User: What surface of the target, an Lrp/AsnC family transcriptional regulator from a Nitrososphaeria archaeon, does this antibody Fv cover?

Target: MKRLDELDLKILDELYENAGSSIPRLSKKLGVKQSKVYSRVKRLMRKGVITRMTIEVNEEALGYNVKAFVGVNVESLERDKAAEEIAKIPEVVLVSEVTGRFDMIVEVHVKSLEDLYSVVSKKIAILPGVSHTETFIQLKKRSTLRKFALIKQT

Starting Fv: VH: EVQLVESGGGLVQPGGSLRLSCAASGYTDDDIEIHWVRQAPGKGLEWVGMIEVDDGSARFNPNFKDRFTISADTSKNTAYLQMNSLRAEDTAVYYCATDEDGLDTFVYWGQGTLVTVSS VL: DIQMTQSPSSLSASVGDRVTITCKSSQSLYSPLFGIYDLAWYQQKPGKAPKLLIYWWDNLESGVPSRFSGSGSGTDFTLTISSLQPEDFATYYCQQYRGDPLTFGQGTKVEIK

Predicted complex (target, then binder):
């Protein structure tokens, strides 16, 4: 993977904040010719630096009112298969295989506590090799906008 | 102003090998992308591939991937086209070309170097 | 691979004529992120390297006479020379740069009548 330059990082910052930004707007804001900006975005996509451009959805407006993290312990021989099966569950939005007291942390988005119980008890805990689950219901989320270009370059 | 100069063309026997060079000058930044485009006598244009000189990343036309390789010498701002297992149909003028902005269009072209593959 | 087909293969015309060359791609050349088409046109005279005329389907390259214009959408593109000049007798190529491998049309030779 070749190193990214300052222009690449500035493009990433602008698109990270607003994926719908236009080439003319990016060109003007960054002080760079439109053809250059276009070719850099294409190159970032081709090289896999930009994996996809997507939207952020307010899932509560769709009725997904309960979000939880489920810690899962799985016997070593079953771990890869369990992770694959958990990732197929529609209510599961992310499976993170981690270090620490759990083998994986599973992020689950559901419409009700009853649905959460069903996912954990009927879809996760029954998988071969799963020895323990612990559910952490999200009460509040705080997040910040990520920046890739350093403001101070000293 | 960007200038490209090809060299290394000539007569070669079928099955032989040849290395072409493309020396670039006049770039205003470090991001030098060099493409190879060939044209058989009386025929159209065919893209061979390209290289980003600074990072060595290459893109190839699949028709040539097994026989041709593209490399670069960053210190000389030079790209190379290594052609192996040459065939009569590889007879062509070989151009290097670039767009300083990397658009995959070809604003600047070299003069071309002729490769003739003949017994 | 995106195949590029030009029409006609050759044509004869007189100075002052309006000349139209078409180019058809096997797939759309549309870039939805930016609302443009990745298509270029080149002119080539015998013994010379090609010269870029048009990029992004309708943008005239610097230094190219305004009698040249590009148009089209989707898969169908046109190069127009509004009033043919003696220096315009050449072979013309379209090129897509939407996807690898980069591909050219087979060429259109414009000859003096």
């Amino acid at each position: 993977m070749k190193r990214l330059d300052e222009l690449d990082l500035k493009i990433l910052d602008e698109l990270y904040e607003n994926a719908g930004s236009s080439i003319p707007r990016l060109s003007k804001k960054l002080g760079v010719k439109q053809s250059k900006v276009y070719s850099r975005v294409k190159r970032l996509m081709r090289k896999g630096v930009i994996t996809r451009m997507t939207i952020e959805v307010n899932e509560e407006a769709l009725g997904y009112n309960v979000k939880a993290f489920v810690g899962v312990n799985v016997e070593s021989l079953e771990r890869d298969k369990a992770a694959e099966e958990i990732a197929k569950i529609p209510e599961v939005v992310l499976v993170s295989e981690v270090t620490g007291r759990f083998d994986m942390i599973v992020e689950v988005h559901v419409k009700s506590l009853e649905d959460l119980y069903s996912v954990v008890s009927k879809k996760i805990a029954i998988l071969p090799g799963v020895s323990h689950t612990e559910t952490f219901i999200q009460l509040k989320k705080r997040s910040t906008l990520r920046k890739f270009a350093l403001i101070k370059q000293t | 102003e960007v200038q490209l100069v090809e060299s290394g063309g000539g007569l070669v026997q079928p099955g032989g090998s040849l290395r072409l060079s493309c020396a670039a000058s006049g770039y205003t930044d470090d991001d030098i992308e060099i493409h190879w485009v060939r044209q058989a006598p009386g025929k159209g244009l065919e893209w061979v591939g390209m290289i980003e000189v600074d990072d060595g990343s290459a893109r190839f036309n699949p028709n040539f991937k097994d026989r041709f390789t593209i490399s670069a010498d960053t210190s000389k701002n030079t790209a190379y086209l290594q052609m192996n297992s040459l065939r009569a149909e590889d007879t062509a003028v070989y151009y290097c070309a670039t767009d300083e902005d990397g658009l995959d269009t070809f604003v600047y072209w070299g003069q071309g170097t002729l490769v003739t593959v003949s017994s | 691979d995106i195949q590029m087909t030009q029409s006609p293969s050759s044509l004869s015309a007189s100075v002052g004529d309006r000349v139209t060359i078409t180019c058809k791609s096997s797939q759309s050349l549309y870039s939805p992120l930016f609302g443009i088409y990745d298509l270029a046109w080149y002119q080539q005279k015998p013994g010379k390297a090609p010269k870029l005329l048009i990029y992004w389907w309708d943008n005239l390259e610097s230094g190219v006479p305004s009698r040249f214009s590009g148009s089209g959408s989707g898969t169908d593109f046109t190069l127009t020379i509004s009033s043919l000049q003696p220096e315009d007798f050449a072979t013309y190529y379209c090129q897509q740069y939407r996807g690898d491998p980069l591909t050219f049309g087979q060429g259109t030779k414009v000859e003096i009548k």

Model: It covers a mostly helical face rich in lysine and arginine, with nonpolar surface around target Tyr38. Nothing here is measured in a lab: the structures are predicted, and each effect is judged by how the model scores the interface. Numbering is sequential along each chain, and residues without a heavy-chain or light-chain label are the target's. The reference is the best design so far.

User: How do heavy-chain p.Asp31Tyr and p.Gly102Trp fare with light-chain p.Tyr97Ser? The aspartate forms salt bridges with Arg40 and Arg43, the glycine grazes Ser39, and the tyrosine has a backbone hydrogen bond with Lys42.

Model: This candidate scores below the reference. The model cannot place it reliably, so lost charge pairing or crowding is only a guess.

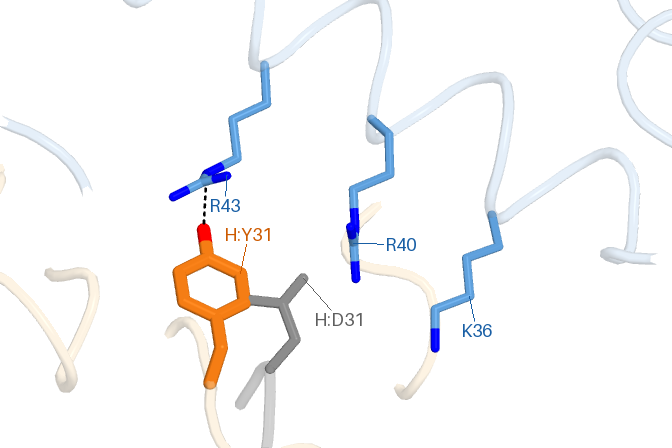
Heavy-chain p.Asp31Tyr is shown with target Lys36, Arg40 and Arg43, the old side chain gray, the new orange and the target's residues blue. The close-ups each come from a single predicted structure, whose polar contacts are dashed; some don't hold up in repeat predictions, and the text doesn't count them.

User: What about heavy-chain p.Leu103Ile with light-chain p.Leu33His and p.Tyr97Ser? The CDR-H3 leucine rests against Ser35 and Tyr38, the CDR-L1 leucine meets Met53, and the tyrosine bonds to Lys42.

Model: It scores far below the reference. There is no dependable structure to explain why, though polar histidine may suit the methionine's surroundings poorly.

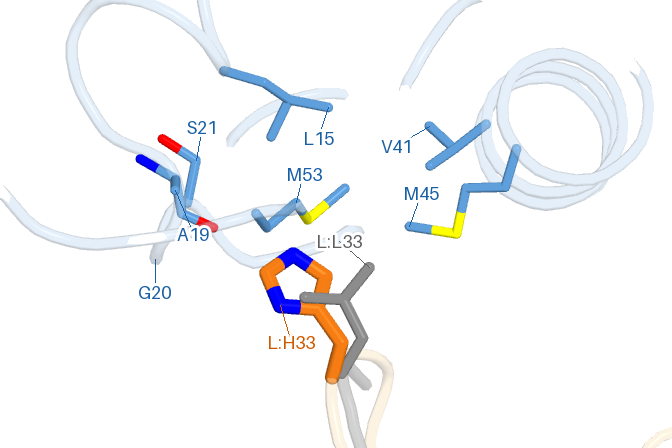
Light-chain p.Leu33His is shown with target Val41, Met45 and Met53.

User: And heavy-chain p.Asp55Gly and p.Ser57Lys with light-chain p.Phe34Leu? In CDR-H2, the aspartate touches Lys2 and pairs with Lys47, which the serine grazes. The phenylalanine covers Ser22, Ile23, Tyr38 and Val41.

Model: Together they score below the reference. The glycine cannot pair with Lys47, and the new lysine adds positive charge near a basic surface. The leucine meets Ile23, Pro24 and Tyr38, leaving Val41 to light-chain Leu33. Either charge or packing could be responsible.

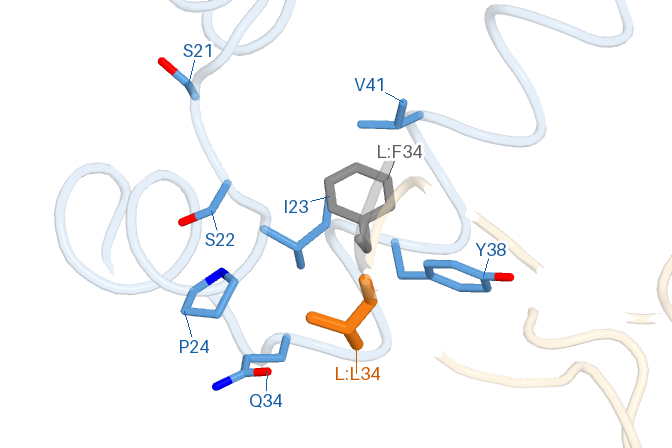
Light-chain p.Phe34Leu is shown with target Ile23, Pro24, Tyr38 and Val41.

User: What happens with heavy-chain p.Glu33Lys, p.Asp54Tyr and p.Leu103Phe? The glutamate pairs with Arg43, the aspartate brushes Lys2, and the leucine contacts Ser35 and Tyr38.

Model: The result is below the reference. Phenylalanine keeps the leucine's partners, but the new lysine loses the salt bridge and sits near Arg46. Trading attraction for repulsion is a likely cost.

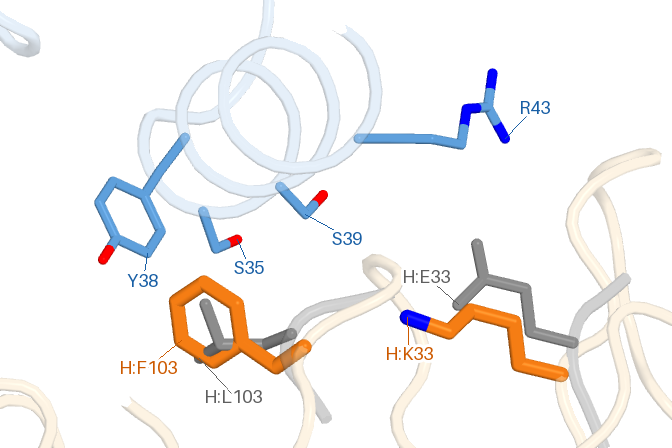
Heavy-chain p.Leu103Phe and p.Glu33Lys are shown with target Ser35, Tyr38 and Arg43.

User: How about heavy-chain p.Asp104Ser with light-chain p.Ile36Phe? The aspartate just reaches Lys42, and the isoleucine lies against Tyr38.

Model: That pair scores below the reference. The ring keeps Tyr38 and adds Ile23, but light-chain Ser31 loses its packing with Tyr38, as does heavy-chain Asp55 with Lys2. Extra bulk may shift the fit, or the missing acid may matter.

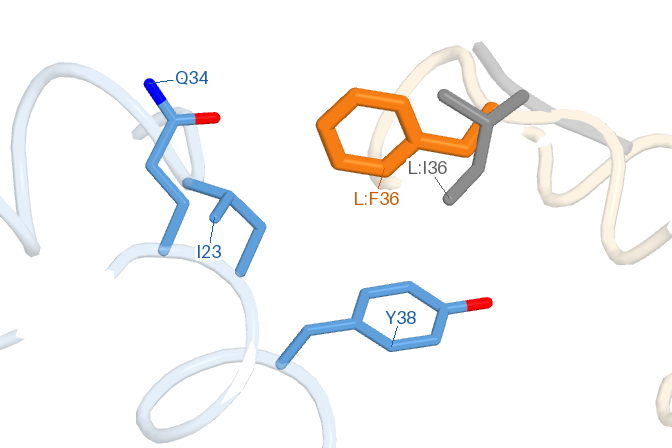
Light-chain p.Ile36Phe is shown with target Ile23, Gln34 and Tyr38.

User: What of heavy-chain p.Asp29Trp, p.Asp55Met and p.Ser57Asp? The aspartates pair with Lys36 and Lys47 respectively, and the serine skims Lys47.

Model: This scores about level with the reference and is not kept. Tryptophan finds no lasting partner, methionine leans on Arg3, and the new aspartate takes over Lys47. The acid facing that lysine can apparently move within CDR-H2.

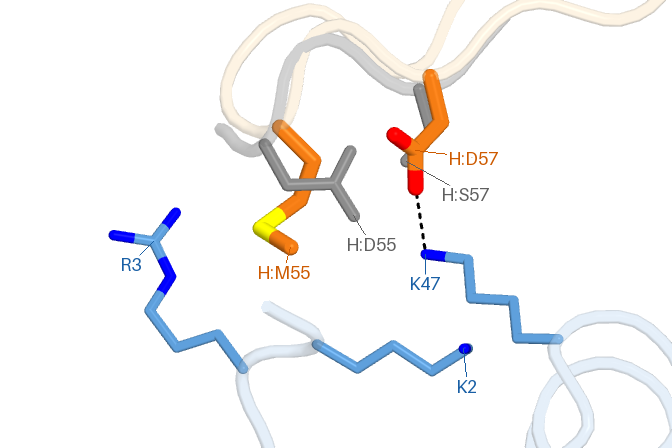
Heavy-chain p.Asp55Met and p.Ser57Asp are shown with target Lys2, Arg3 and Lys47.

User: And heavy-chain p.Arg59Leu with light-chain p.Phe34Trp? The arginine lies against Arg46 despite their like charges, and the phenylalanine spans Ser22, Ile23, Tyr38 and Val41.

Model: The candidate falls below the reference. Leucine keeps the Arg46 contact without repulsion, and salt bridges to Lys42 and Arg46 change partners. Tryptophan retains only Ile23 and Tyr38, so the larger ring may fit less well.

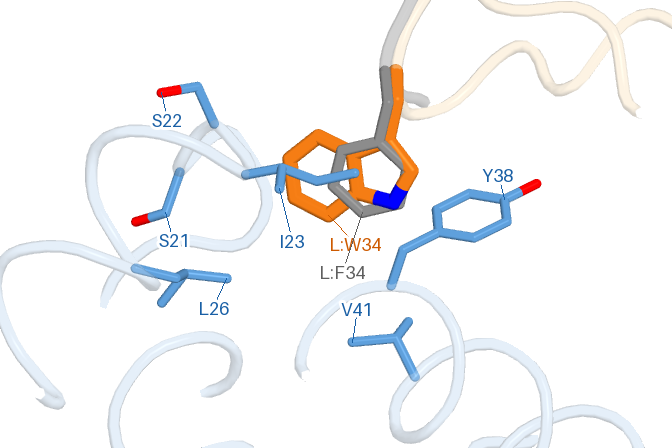
Light-chain p.Phe34Trp is shown with target Ser22, Ile23, Tyr38 and Val41.

User: What about heavy-chain p.Leu103Met with light-chain p.Gly35Arg and p.Asp38Glu? The leucine contacts Ser35 and Tyr38, the glycine has no stable partner, and the aspartate hydrogen-bonds to Tyr38 and pairs with Lys42.

Model: It scores above the reference, and all three edits carry forward. Methionine and glutamate preserve the old contacts, while arginine brushes Gly20 and Ser22. Heavy-chain Gly102 and Met103 gain backbone hydrogen bonds with Ser39. Light-chain Leu33 adds Met45 and light-chain Phe34 adds Lys42, although light-chain Ser31 and Ile36 leave Tyr38. Longer, flexible side chains may let the loops settle better, but no edit can be credited alone.

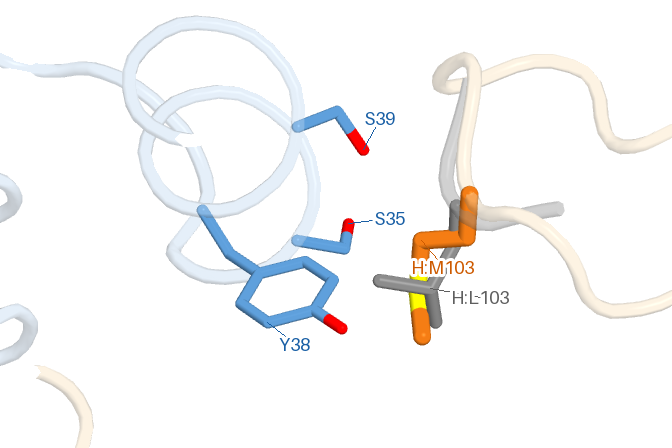
Heavy-chain p.Leu103Met is shown with target Ser35, Tyr38 and Ser39.

User: How do heavy-chain p.Asp55Tyr and p.Asp101Lys do? The first aspartate pairs with Lys47. The second, in CDR-H3, pairs with Lys33 and hydrogen-bonds to Ser35.

Model: They score below the reference. Tyrosine still touches Lys2 and the new lysine touches Ser35, but the salt bridges and the Ser35 hydrogen bond vanish, which probably explains the drop.

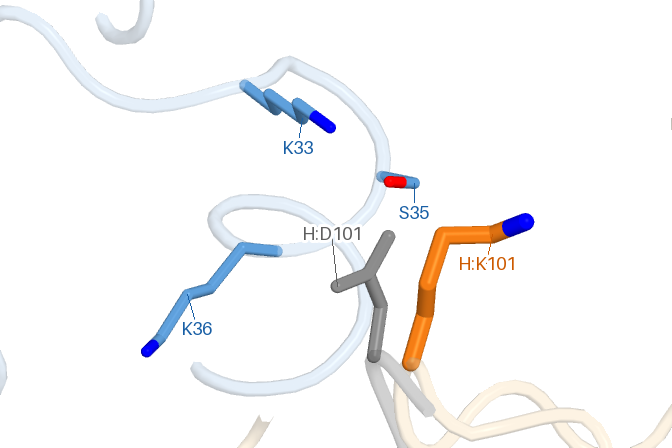
Heavy-chain p.Asp101Lys is shown with target Lys33, Ser35 and Lys36.

User: And heavy-chain p.Arg59Asn with light-chain p.Leu33Phe and p.Glu38Gln? The arginine meets Arg46, the leucine Met45 and Met53, and the glutamate Tyr38 and Lys42.

Model: This lands far below the reference. Asparagine loses contact, while phenylalanine adds Leu15 and Val41. Glutamine keeps the Tyr38 hydrogen bond but cannot form a salt bridge with Lys42, which also loses its bond to light-chain Tyr97. That disruption may outweigh the added packing, even though heavy-chain Asp104 picks up Lys42.

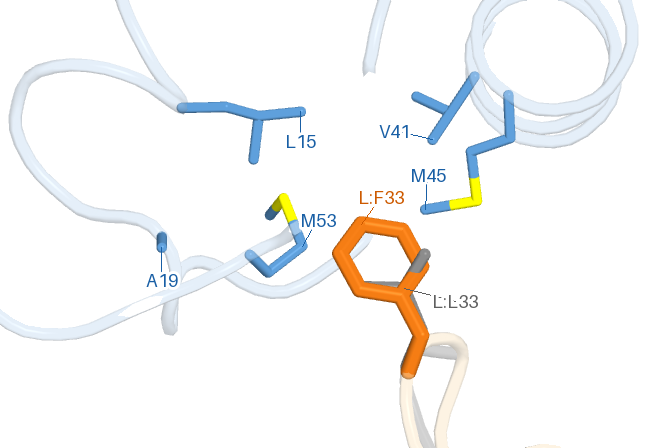
Light-chain p.Leu33Phe is shown with target Leu15, Val41, Met45 and Met53.

User: What follows from heavy-chain p.Asp55Glu with light-chain p.Arg35Gln and p.Trp56Asn? The aspartate pairs with Lys47, the arginine brushes Gly20 and Ser22, and the CDR-L2 tryptophan covers Gln34, Ser35 and Tyr38.

Model: The score is far below the reference. Glutamate keeps Lys47 and adds Met1, but neither new light-chain residue holds a contact, and heavy-chain Asp31 loses its salt bridges. Removing the broad ring from the helix is a plausible cause.

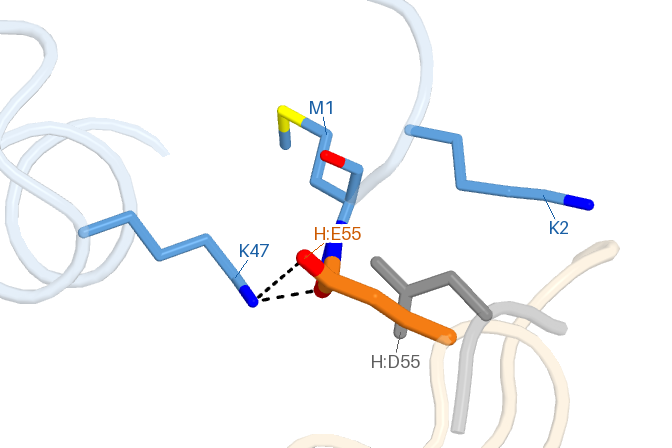
Heavy-chain p.Asp55Glu is shown with target Met1, Lys2 and Lys47.

User: How about heavy-chain p.Asp31Glu and p.Asp55His with light-chain p.Tyr97Lys? The first aspartate pairs with Lys36, Arg40 and Arg43, and the second with Lys47. The tyrosine touches Tyr38 and bonds to Lys42.

Model: These score far below the reference. Glutamate gives up Lys36 and nears Asp5, histidine drops Lys47, and heavy-chain Gly102 and Met103 lose their bonds to Ser39. The new lysine hydrogen-bonds to Tyr38 but brings positive charge beside Lys42. A poorer charge match probably contributes.

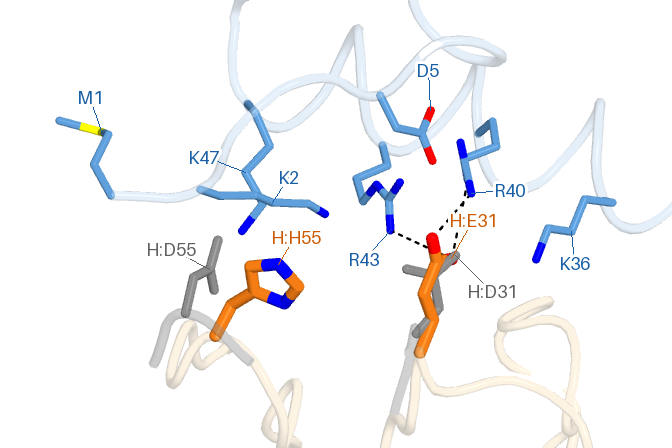
Heavy-chain p.Asp31Glu and p.Asp55His are shown with target Asp5, Lys36, Arg40, Arg43 and Lys47.

User: And heavy-chain p.Arg59Leu with heavy-chain p.Asp101Glu? The arginine adjoins Arg46, and the aspartate engages Lys33, Ser35 and Ser39.

Model: The pair comes in below the reference. Leucine still meets Arg46. Glutamate keeps the polar contacts but stops packing against Ser35, and heavy-chain Gly102 loses its Ser39 bond, hinting that the shorter acid fits better.

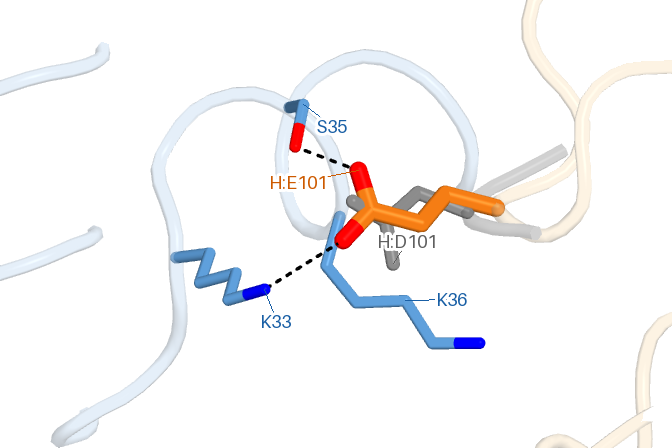
Heavy-chain p.Asp101Glu is shown with target Lys33, Ser35 and Lys36.

User: What of light-chain p.Leu33Val and p.Tyr97Asp? The leucine touches Met45 and Met53, while the CDR-L3 tyrosine touches Tyr38 and has a backbone bond with Lys42.

Model: This candidate scores above the reference and replaces it. Valine keeps the methionines and aspartate keeps the backbone bond. Light-chain Arg35 now hydrogen-bonds to the Gly20 backbone, and light-chain Ile36 returns to Tyr38. Smaller side chains may ease the fit, and negative charge may suit this basic face.

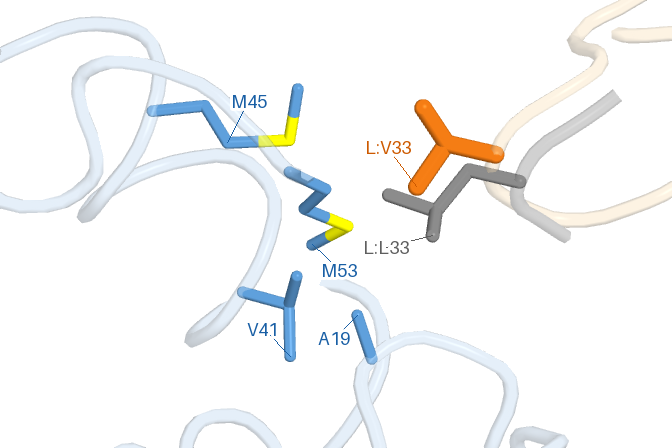
Light-chain p.Leu33Val is shown with target Val41, Met45 and Met53.

User: How do heavy-chain p.Ser57Lys and p.Arg59Tyr fare with light-chain p.Asp97Glu? The serine grazes Lys47, the arginine meets Arg46, and the aspartate bonds to Lys42.

Model: They end up below the reference. Tyrosine keeps Arg46, and glutamate adds Tyr38 packing and a Lys42 salt bridge, so those contacts do not explain the drop. The partnerless new lysine may contribute, as may heavy-chain Asp31 losing Lys2.

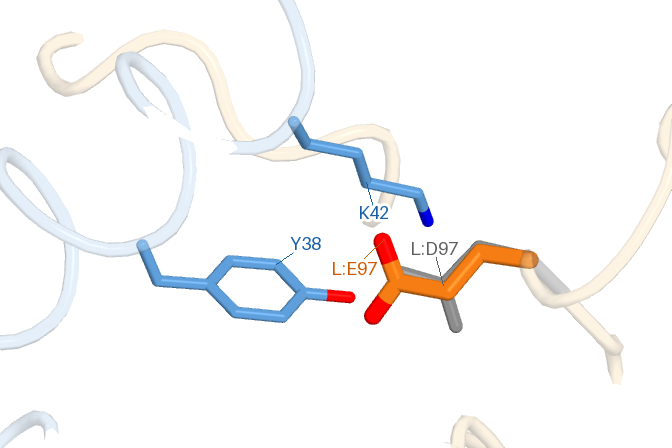
Light-chain p.Asp97Glu is shown with target Tyr38 and Lys42.

User: What about heavy-chain p.Asp55Phe and p.Arg59Lys? The aspartate bonds to the Lys2 backbone and pairs with Lys47, and the arginine rests on Arg46.

Model: That scores below the reference. Phenylalanine only leans on Lys2, and the lysine keeps the repulsion from Arg46 without the packing. New salt bridges elsewhere to Lys42 and Arg46 apparently fail to compensate.

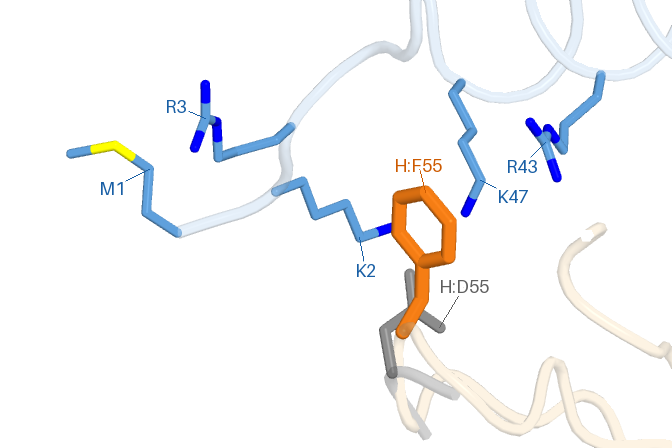
Heavy-chain p.Asp55Phe is shown with target Lys2, Arg43 and Lys47.

User: And heavy-chain p.Val53His and p.Val107Lys with light-chain p.Ile36Leu? Neither valine has a stable target contact, and the isoleucine touches Tyr38.

Model: It scores roughly even with the reference, which stays. Both heavy-chain positions remain unengaged, and leucine only skims Tyr38. Added CDR-H2 contacts with Arg46 and Lys47 may offset that loss.

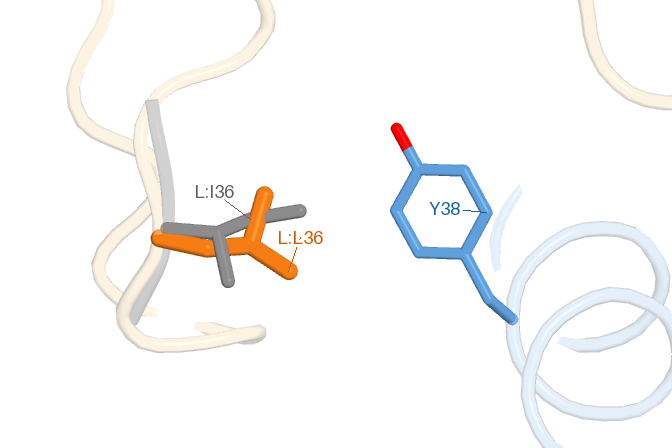
Light-chain p.Ile36Leu is shown with target Tyr38.

User: Which design is best overall?

Model: The one carrying heavy-chain p.Leu103Met and light-chain p.Leu33Val, p.Gly35Arg, p.Asp38Glu and p.Tyr97Asp. It scores far above the start, and its interface is predicted with moderate confidence.

Its sequence: VH: EVQLVESGGGLVQPGGSLRLSCAASGYTDDDIEIHWVRQAPGKGLEWVGMIEVDDGSARFNPNFKDRFTISADTSKNTAYLQMNSLRAEDTAVYYCATDEDGMDTFVYWGQGTLVTVSS VL: DIQMTQSPSSLSASVGDRVTITCKSSQSLYSPVFRIYELAWYQQKPGKAPKLLIYWWDNLESGVPSRFSGSGSGTDFTLTISSLQPEDFATYYCQQDRGDPLTFGQGTKVEIK

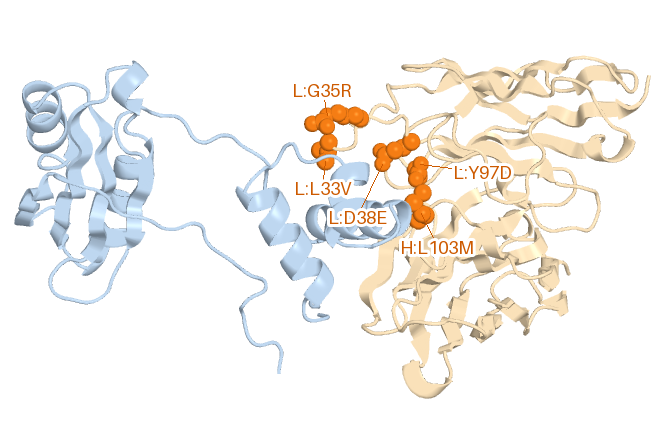
The final complex is shown with the target pale blue, the binder pale orange and side chains that differ from the start as orange spheres.

User: What does this target want from a binder?

Model: The predictions favor acids facing its basic residues: heavy-chain Asp31, Glu33 and Asp101 toward Lys36, Arg40, Arg43 and Lys33, an acid at heavy-chain 55 or 57 for Lys47, and light-chain Glu38 and Asp97 near Lys42. Around Tyr38 they favor packing by light-chain Phe34 and Trp56 and flexible heavy-chain Met103, with a small aliphatic residue at light-chain 33 against Met45 and Met53.

They disfavor lysine in place of interface acids, resizing light-chain Phe34 and shrinking light-chain Trp56. Every candidate replacing heavy-chain Arg59 also scores below its reference, despite that residue's apparent charge clash. Because the edits always come in groups, each preference remains an inference.